Researcher: The target is ferrous iron transport protein A from Alphaproteobacteria: MMNRRHSADKALPLALAGEGEHVRIHGLKGGKGLTRRLMDLGLALGSEVRIIQRRPGGAMIVARGNLRVALGAGMAQKVMVTISPPEKPRDDEMLANGAAA

The starting nanobody, numbered sequentially along its chain, is: EVQLVESGGGLVQPGGSLRLSCAASGYTIKNNHVGWYRQAPGKGREFVAAIFSDGDTDYADSVKGRFTISRDNSKNTVYLQMNSLRAEDTAVYYCAAVDIGPTGTRYWGQGTQVTVSS

Backbone model:
């Protein structure tokens, strides 16, 4: 059944996805080099991953099934993903994150 | 505590312009990713634009060439300049900031209404 696309713009950079979110790789903003690097990591268009951890400097660790993949900050900015509509901030996590300033 | 406050929304005619602001307190937008999202009545929230910690930017295809995101670190504020507005741009616009710390949690503003009507 067709998803009602609220817009062709539902994809967002992977770098903006939060921990614990499930995303599907929708597109890549880069040339053959980015595509090759993604494939070397065992990922491709249509792969589903879950955000495991965000690292200082913008790197991310994602999971595809049992595979853990580290993505550099530049790659995370150029990998486009789709997720569920953005969640509202949870109060307890907002307080914890506020302490990290 | 962290707060993001959007402002600058309003009523504008097609073809017009608006500049949205996202002012942060308790949170330093320098070195962080900040995004703009929008939600039209009866629809889901969708990505509009992002400015990343390194200063690179990205845009949804529907707004590319018309919207520009920018950051003023001295005012701890992110802006969305919206030009050539169309009726389909009508929505509540939200900014969200991603904390690069251990939790990776997004912080959301309360939203500002943009209405494009002839």
């Amino acid at each position: 059944m067709m998803n009602r696309r609220h817009s062709a713009d539902k994809a967002l950079p992977l770098a903006l996805a939060g921990e614990g979110e499930h995303v599907r790789i929708h597109g890549l903003k880069g040339g053959k080099g980015l595509t090759r690097r993604l494939m070397d990591l065992g990922l491709a268009l249509g792969s589903e991953v879950r955000i495991i951890q965000r690292r200082p400097g913008g790197a991310m660790i994602v999971a595809r099934g049992n595979l853990r993949v580290a993505l550099g900050a530049g790659m995370a900015q150029k990998v486009m993903v789709t997720i569920s509509p953005p969640e509202k901030p949870r109060d307890d996590e907002m307080l914890a994150n506020g302490a990290a300033a | 505590e962290v707060q993001l406050v959007e402002s600058g929304g309003g009523l504008v005619q097609p073809g017009g312009s608006l500049r949205l602001s996202c002012a942060a307190s308790g949170y330093t937008i320098k070195n962080n990713h900040v995004g703009w999202y929008r939600q039209a009545p009866g629809k889901g929230r969708e990505f509009v634009a992002a400015i990343f910690s390194d200063g690179d930017t990205d845009y949804a295809d529907s707004v590319k060439g018309r919207f520009t995101i920018s950051r003023d670190n001295s005012k701890n504020t992110v802006y969305l300049q919206m030009n050539s507005l169309r009726a389909e741009d009508t929505a509540v616009y939200y900014c969200a900031a991603v904390d690069i710390g251990p939790t990776g949690t997004r912080y959301w503003g309360q939203g500002t209404q943009v209405t494009v009507s002839s």

Modeller: All structures and binding effects here are computed predictions, not laboratory measurements.

Researcher: In the binder's CDR3, I100 only grazes target R54, R55, P56 and G58. What does I100L do?

Modeller: Predicted affinity rises, and this variant becomes the running best. L100 packs against target R54 and G58, perhaps because leucine branches farther from the backbone and fits better there. The pose also shifts, and binder D54 gains a hydrogen bond to target Q77.

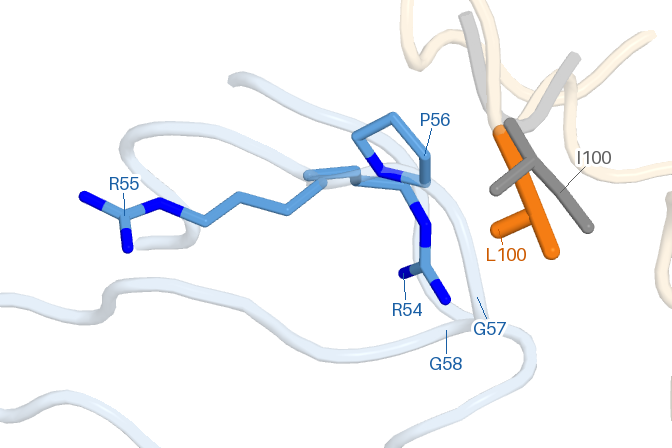
I100L beside target R54 through G58, with the old side chain gray, the new one orange and target residues blue. Only one of the repeated predictions is pictured each time, with dashes for its possible hydrogen bonds; the text goes by what most predictions agree on, which may be fewer bonds.

Researcher: What about D54S+T105K? Binder D54 in CDR2 makes that hydrogen bond, and T105 in CDR3 brushes target G18.

Modeller: The variant is predicted to bind more tightly, so both substitutions are kept. S54 only skims target Q77, while K105 lightly touches G18 and E19. Lysine may suit the acidic E19, but no salt bridge appears, and the contacts don't explain the gain.

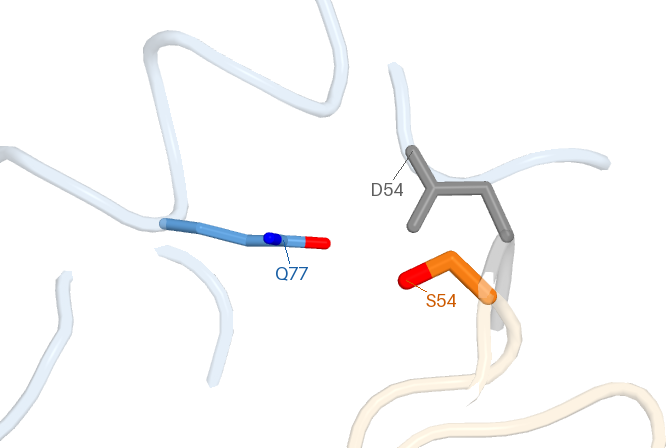
D54S beside target Q77.

Researcher: And F52S+S54T+D58N+Y59H, all in CDR2? Binder F52 packs against target P13, A15, L16 and Q77, and S54 grazes Q77. Binder D58 forms a salt bridge with target K29, which Y59 brushes.

Modeller: Computed binding goes down sharply, and the running best stands. No reliable pose emerges. Losing both an aromatic ring on a hydrophobic patch and a charge pair is a plausible cause, though the substitutions can't be judged separately.

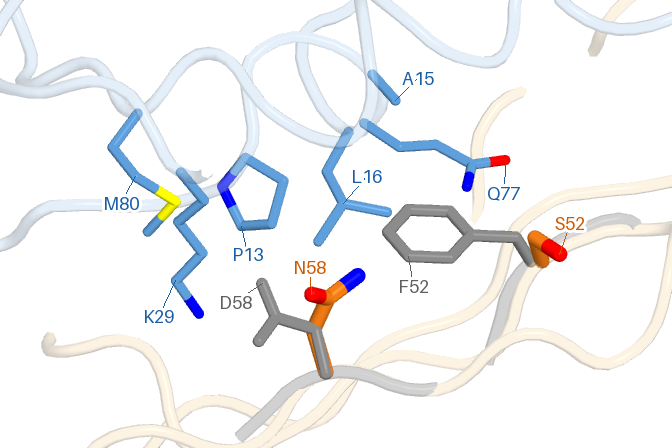
D58N and F52S overlaid on the earlier pose, near target P13, A15, L16, K29 and Q77.

Researcher: How does H33L+F52N+L100F+G104D fare? Binder H33 in CDR1 rests on target A15 and L16, F52 covers that same patch, and L100 sits against target R54 and G58. Binder G104 in CDR3 makes a backbone-to-backbone hydrogen bond with target E19.

Modeller: It is predicted to be very harmful and is dropped. The binder has no dependable placement. Asparagine may be a poor replacement for the F52 ring, and aspartate could repel target E19, but any of the substitutions might contribute.

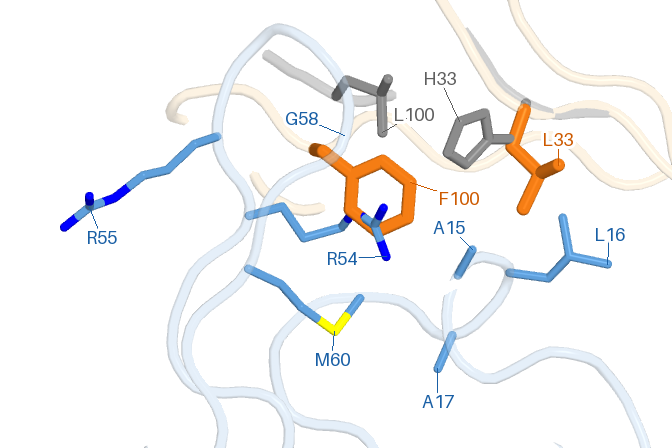
L100F and H33L overlaid on the earlier pose, near target A15, L16, R54 and G58.

Researcher: Take G104R+R106P. Binder G104 bonds to the backbone of target E19, while R106, also in CDR3, hydrogen-bonds to the backbone of target L16 and forms a salt bridge with E21.

Modeller: Predicted affinity falls steeply, so neither is kept. The pose becomes uncertain. Proline can make neither of the arginine's polar contacts, and a long side chain at 104 may crowd the loop.

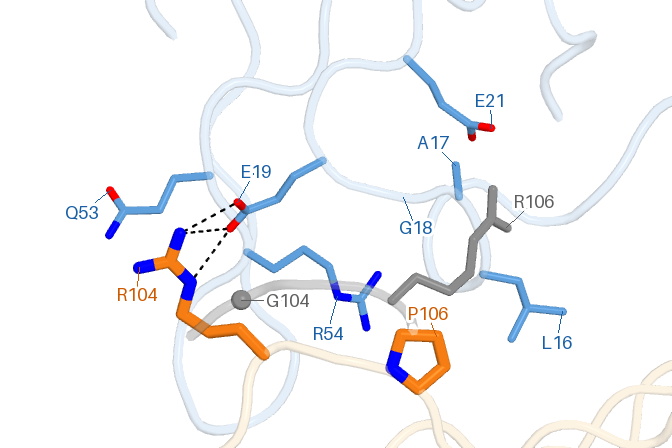
G104R and R106P near target L16, E19, E21 and R54.

Researcher: What happens with N31D+H33D in CDR1? Binder N31 has no lasting target contact, and H33 lies against target A15 and L16.

Modeller: The pair is predicted to boost binding and joins the running best. D33 trades that packing for a salt bridge with target R54, while D31 makes no steady contact. The new charge pair is the likeliest reason, although D31 could help through longer-range attraction.

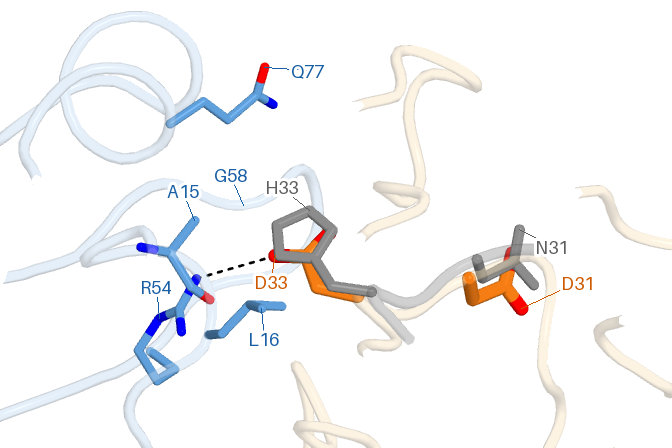
H33D and N31D with target A15, L16, R54, G58 and Q77.

Researcher: Binder V34 in CDR1 only just reaches target L16. What does V34T do?

Modeller: This variant is predicted to bind more weakly and is set aside. T34 still grazes target L16, but binder V98 loses its packing against target R54. Replacing a methyl with a hydroxyl may subtly alter how the neighbouring loops sit.

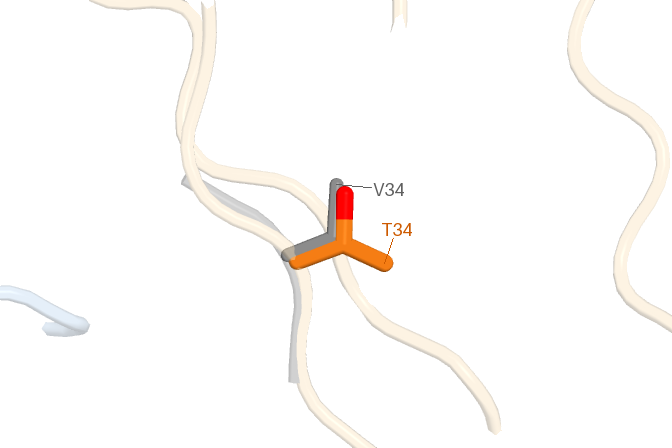
V34T, with no target residue near enough to be drawn.

Researcher: And D56N? Binder D56 in CDR2 lightly touches target Q77.

Modeller: Computed binding is about the same, so the running best stays. N56 forms a hydrogen bond with target Q77, as two amides readily can. That bond may be worth little because it competes with water.

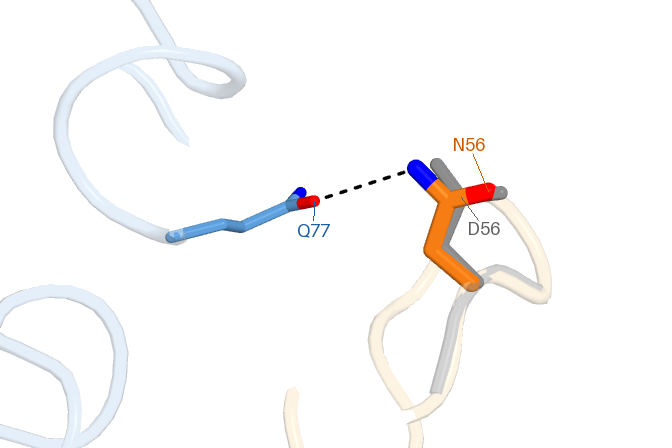
D56N beside target Q77.

Researcher: What about L100T+G104Q? Binder L100 packs against target R54 and G58, and G104 pairs with the backbone of target E19.

Modeller: It is predicted to diminish binding greatly and is discarded. No convincing complex forms in the model. Threonine offers less hydrophobic surface than leucine, and glutamine adds bulk where glycine had none; either could be responsible.

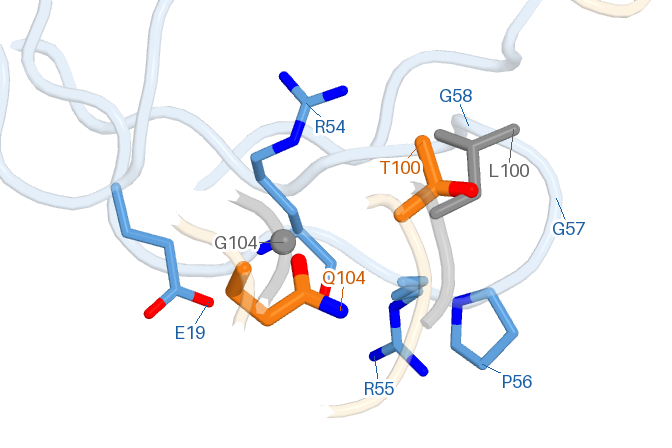
L100T and G104Q near target E19 and R54 through G58.

Researcher: Consider N32S+V34T+D56N+P102R. Binder N32 in CDR1 and P102 in CDR3 have no steady target contacts, V34 brushes target L16, and D56 brushes Q77.

Modeller: Predicted affinity rises, and the whole set enters the running best. N56 hydrogen-bonds to target Q77, T34 still skims L16, and binder V98 gains packing against target G18. Neither S32 nor R102 holds a contact. Alone, V34T is predicted to be harmful and D56N neutral, so the gain presumably comes from S32, R102 or the combination, perhaps through loop shape.

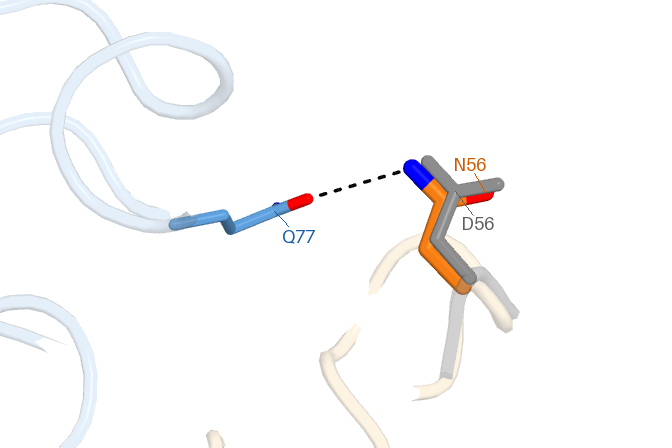
D56N and target Q77.

Researcher: Binder T103 in CDR3 grazes target E19. How does T103S compare?

Modeller: It is predicted to be harmless but no improvement, so T103 stays. Serine grazes target E19 too, which suggests that threonine's extra methyl does little here.

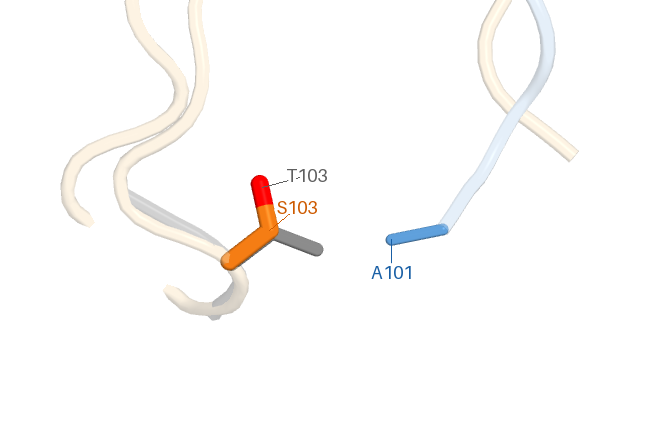
T103S near target A101, with the old binder overlaid on the new pose.

Researcher: What about D58Y+L100R+T103E+R106N? Binder D58 pairs with target K29, L100 rests on target R54 and G58, and T103 brushes E19. Binder R106 engages target E21 and the L16 backbone.

Modeller: The variant is predicted to bind far more weakly and isn't kept. Its placement is unreliable. Charge is a plausible culprit: the partners of target K29 and E21 disappear, while arginine arrives near target R54 and glutamate near E19.

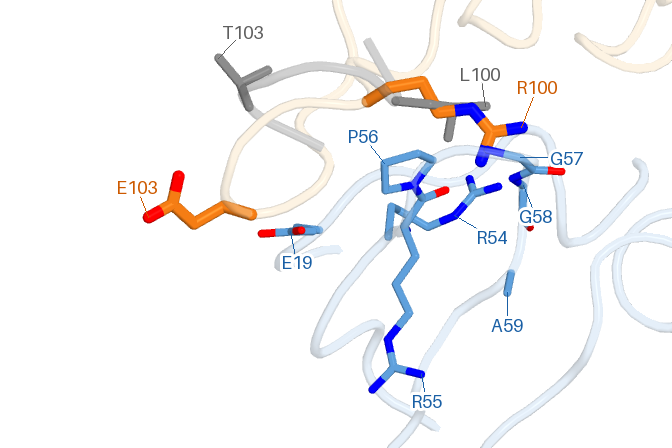
L100R and T103E overlaid on the earlier pose, near target E19, R54 and G58.

Researcher: And D33Y+T34N+S54Y+G104K? Binder D33 forms the salt bridge with target R54, T34 skims L16, S54 skims Q77, and G104 bonds to the E19 backbone.

Modeller: Computed binding drops a long way, leaving the running best unchanged. Y33 packs against target A15, L16 and G58 in place of the salt bridge, while binder N34 and Y54 hold no contacts. K104 keeps the backbone bond and lies against target E19 and R54. The pose shifts, with binder F52 losing target P13 and A15, and V98 losing G18. The added bulk seems to displace more useful contacts than it supplies.

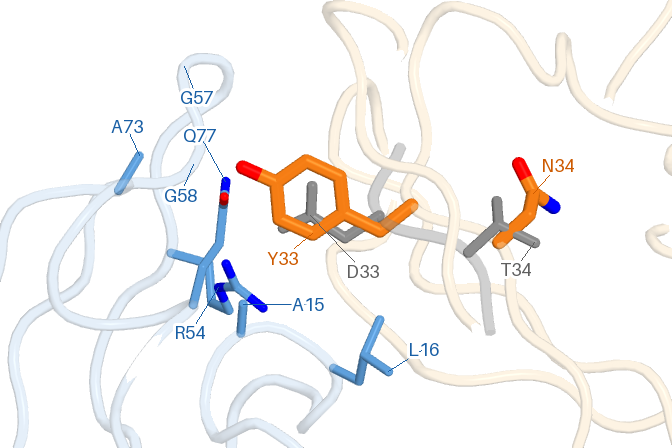
D33Y and T34N near target A15, L16, R54 and G58.

Researcher: Binder G35 in CDR1 makes only slight contact with target L16. What does G35Y do?

Modeller: Predicted affinity falls sharply, so glycine stays. The model finds no trustworthy pose. Binder F47, A50, F52 and V98 already surround target L16, and tyrosine probably fills space that this leucine needs.

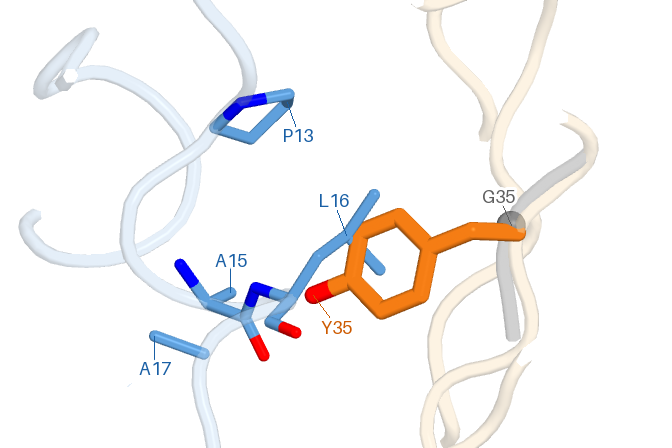
G35Y overlaid on the earlier pose, near target P13, A15, L16 and A17.

Researcher: What about G104L by itself, at the binder glycine that bonds to the target's E19 backbone?

Modeller: It is predicted to be very harmful and is rejected. The backbone bond survives and L104 packs against target R54 and R55, but binder V98 and L100 both lose their packing on R54. The new side chain appears to compete with them for that arginine.

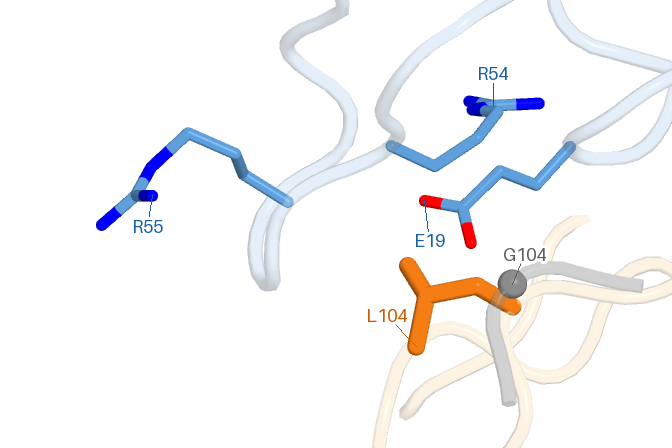
G104L with target E19, R54 and R55.

Researcher: And G104K, at that same glycine facing target E19?

Modeller: Computed binding goes down, though less than with leucine, and G104 remains. K104 keeps the backbone bond and packs against target E19, R54 and R55. Binder R45 gains a backbone bond with target K10, and V98 gains target A17 but loses R54. Again, a side chain here seems to disturb the packing around target R54, despite adding contacts.

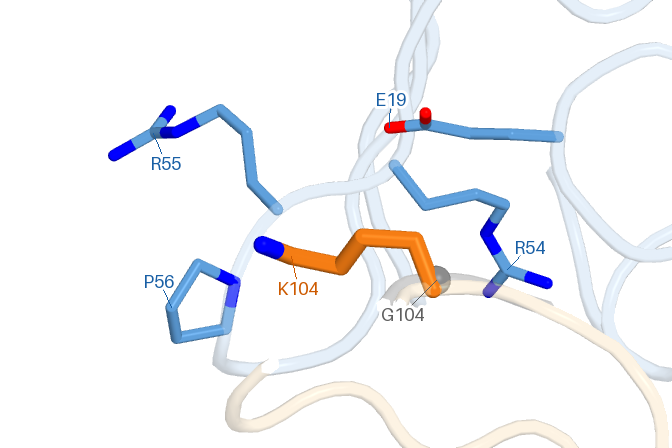
G104K near target E19, R54, R55 and P56, with the old binder overlaid on the new pose.

Researcher: How about D33E+F52P+L100I+K105N? Binder D33 pairs with target R54, F52 covers P13, A15, L16 and Q77, L100 meets target R54 and G58, and K105 brushes G18 and E19.

Modeller: This is predicted to diminish binding severely and is not carried forward. No pose is well defined. Proline removes the aromatic ring and may distort CDR2, while L100I undoes a substitution predicted to be helpful, but the blame can't be divided.

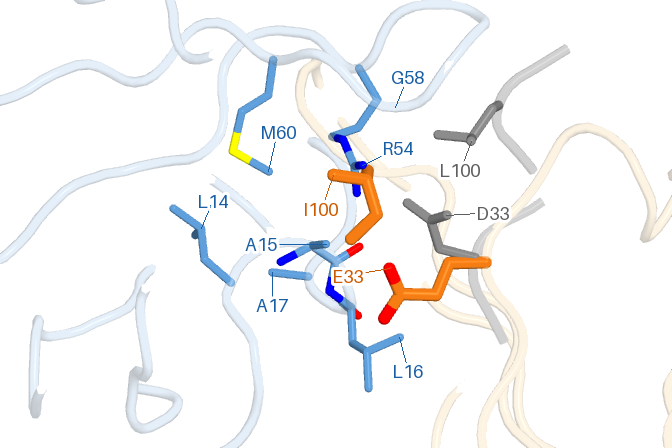
L100I and D33E overlaid on the earlier pose, near target A15, L16, R54 and G58.

Researcher: Which design is best overall?

Modeller: The one carrying N31D+N32S+H33D+V34T+D54S+D56N+I100L+P102R+T105K. It is predicted to bind far more tightly than the start, with a confidently modelled interface.

Its sequence is: EVQLVESGGGLVQPGGSLRLSCAASGYTIKDSDTGWYRQAPGKGREFVAAIFSSGNTDYADSVKGRFTISRDNSKNTVYLQMNSLRAEDTAVYYCAAVDLGRTGKRYWGQGTQVTVSS

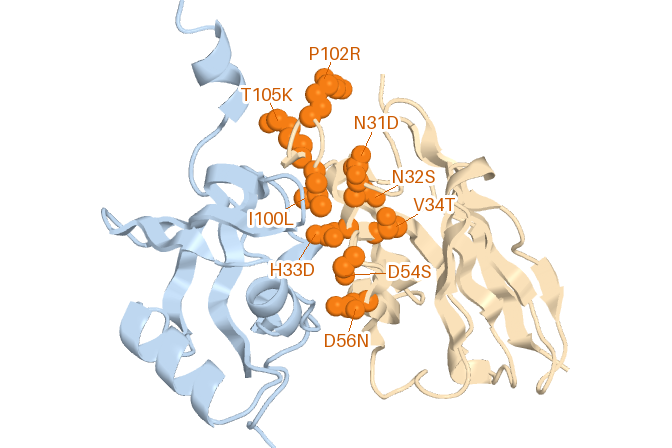
The final complex, with the target pale blue, the binder pale orange and side chains that differ from the start as orange spheres.

Researcher: What does this target want from a binder?

Modeller: The predictions favor a hydrophobic cradle for target L12, P13, A15 and L16, built from binder Y37, F47, A50, F52 and V98, with glycine at 35 leaving room. Around it they favor complementary charges: binder D33 for target R54, D58 for target K29, and R106 for target E21. In CDR3, they favor leucine at 100 against target R54 and G58, and glycine at 104 along the E19 backbone. Binder positions 56 and 103 tolerate the conservative substitutions tried.

They argue against bulk at binder positions 35 and 104, even where it adds contacts. Removing the F52 ring or the salt bridges, or placing like charges together, also looks unfavorable, although that evidence comes only from variants with several substitutions.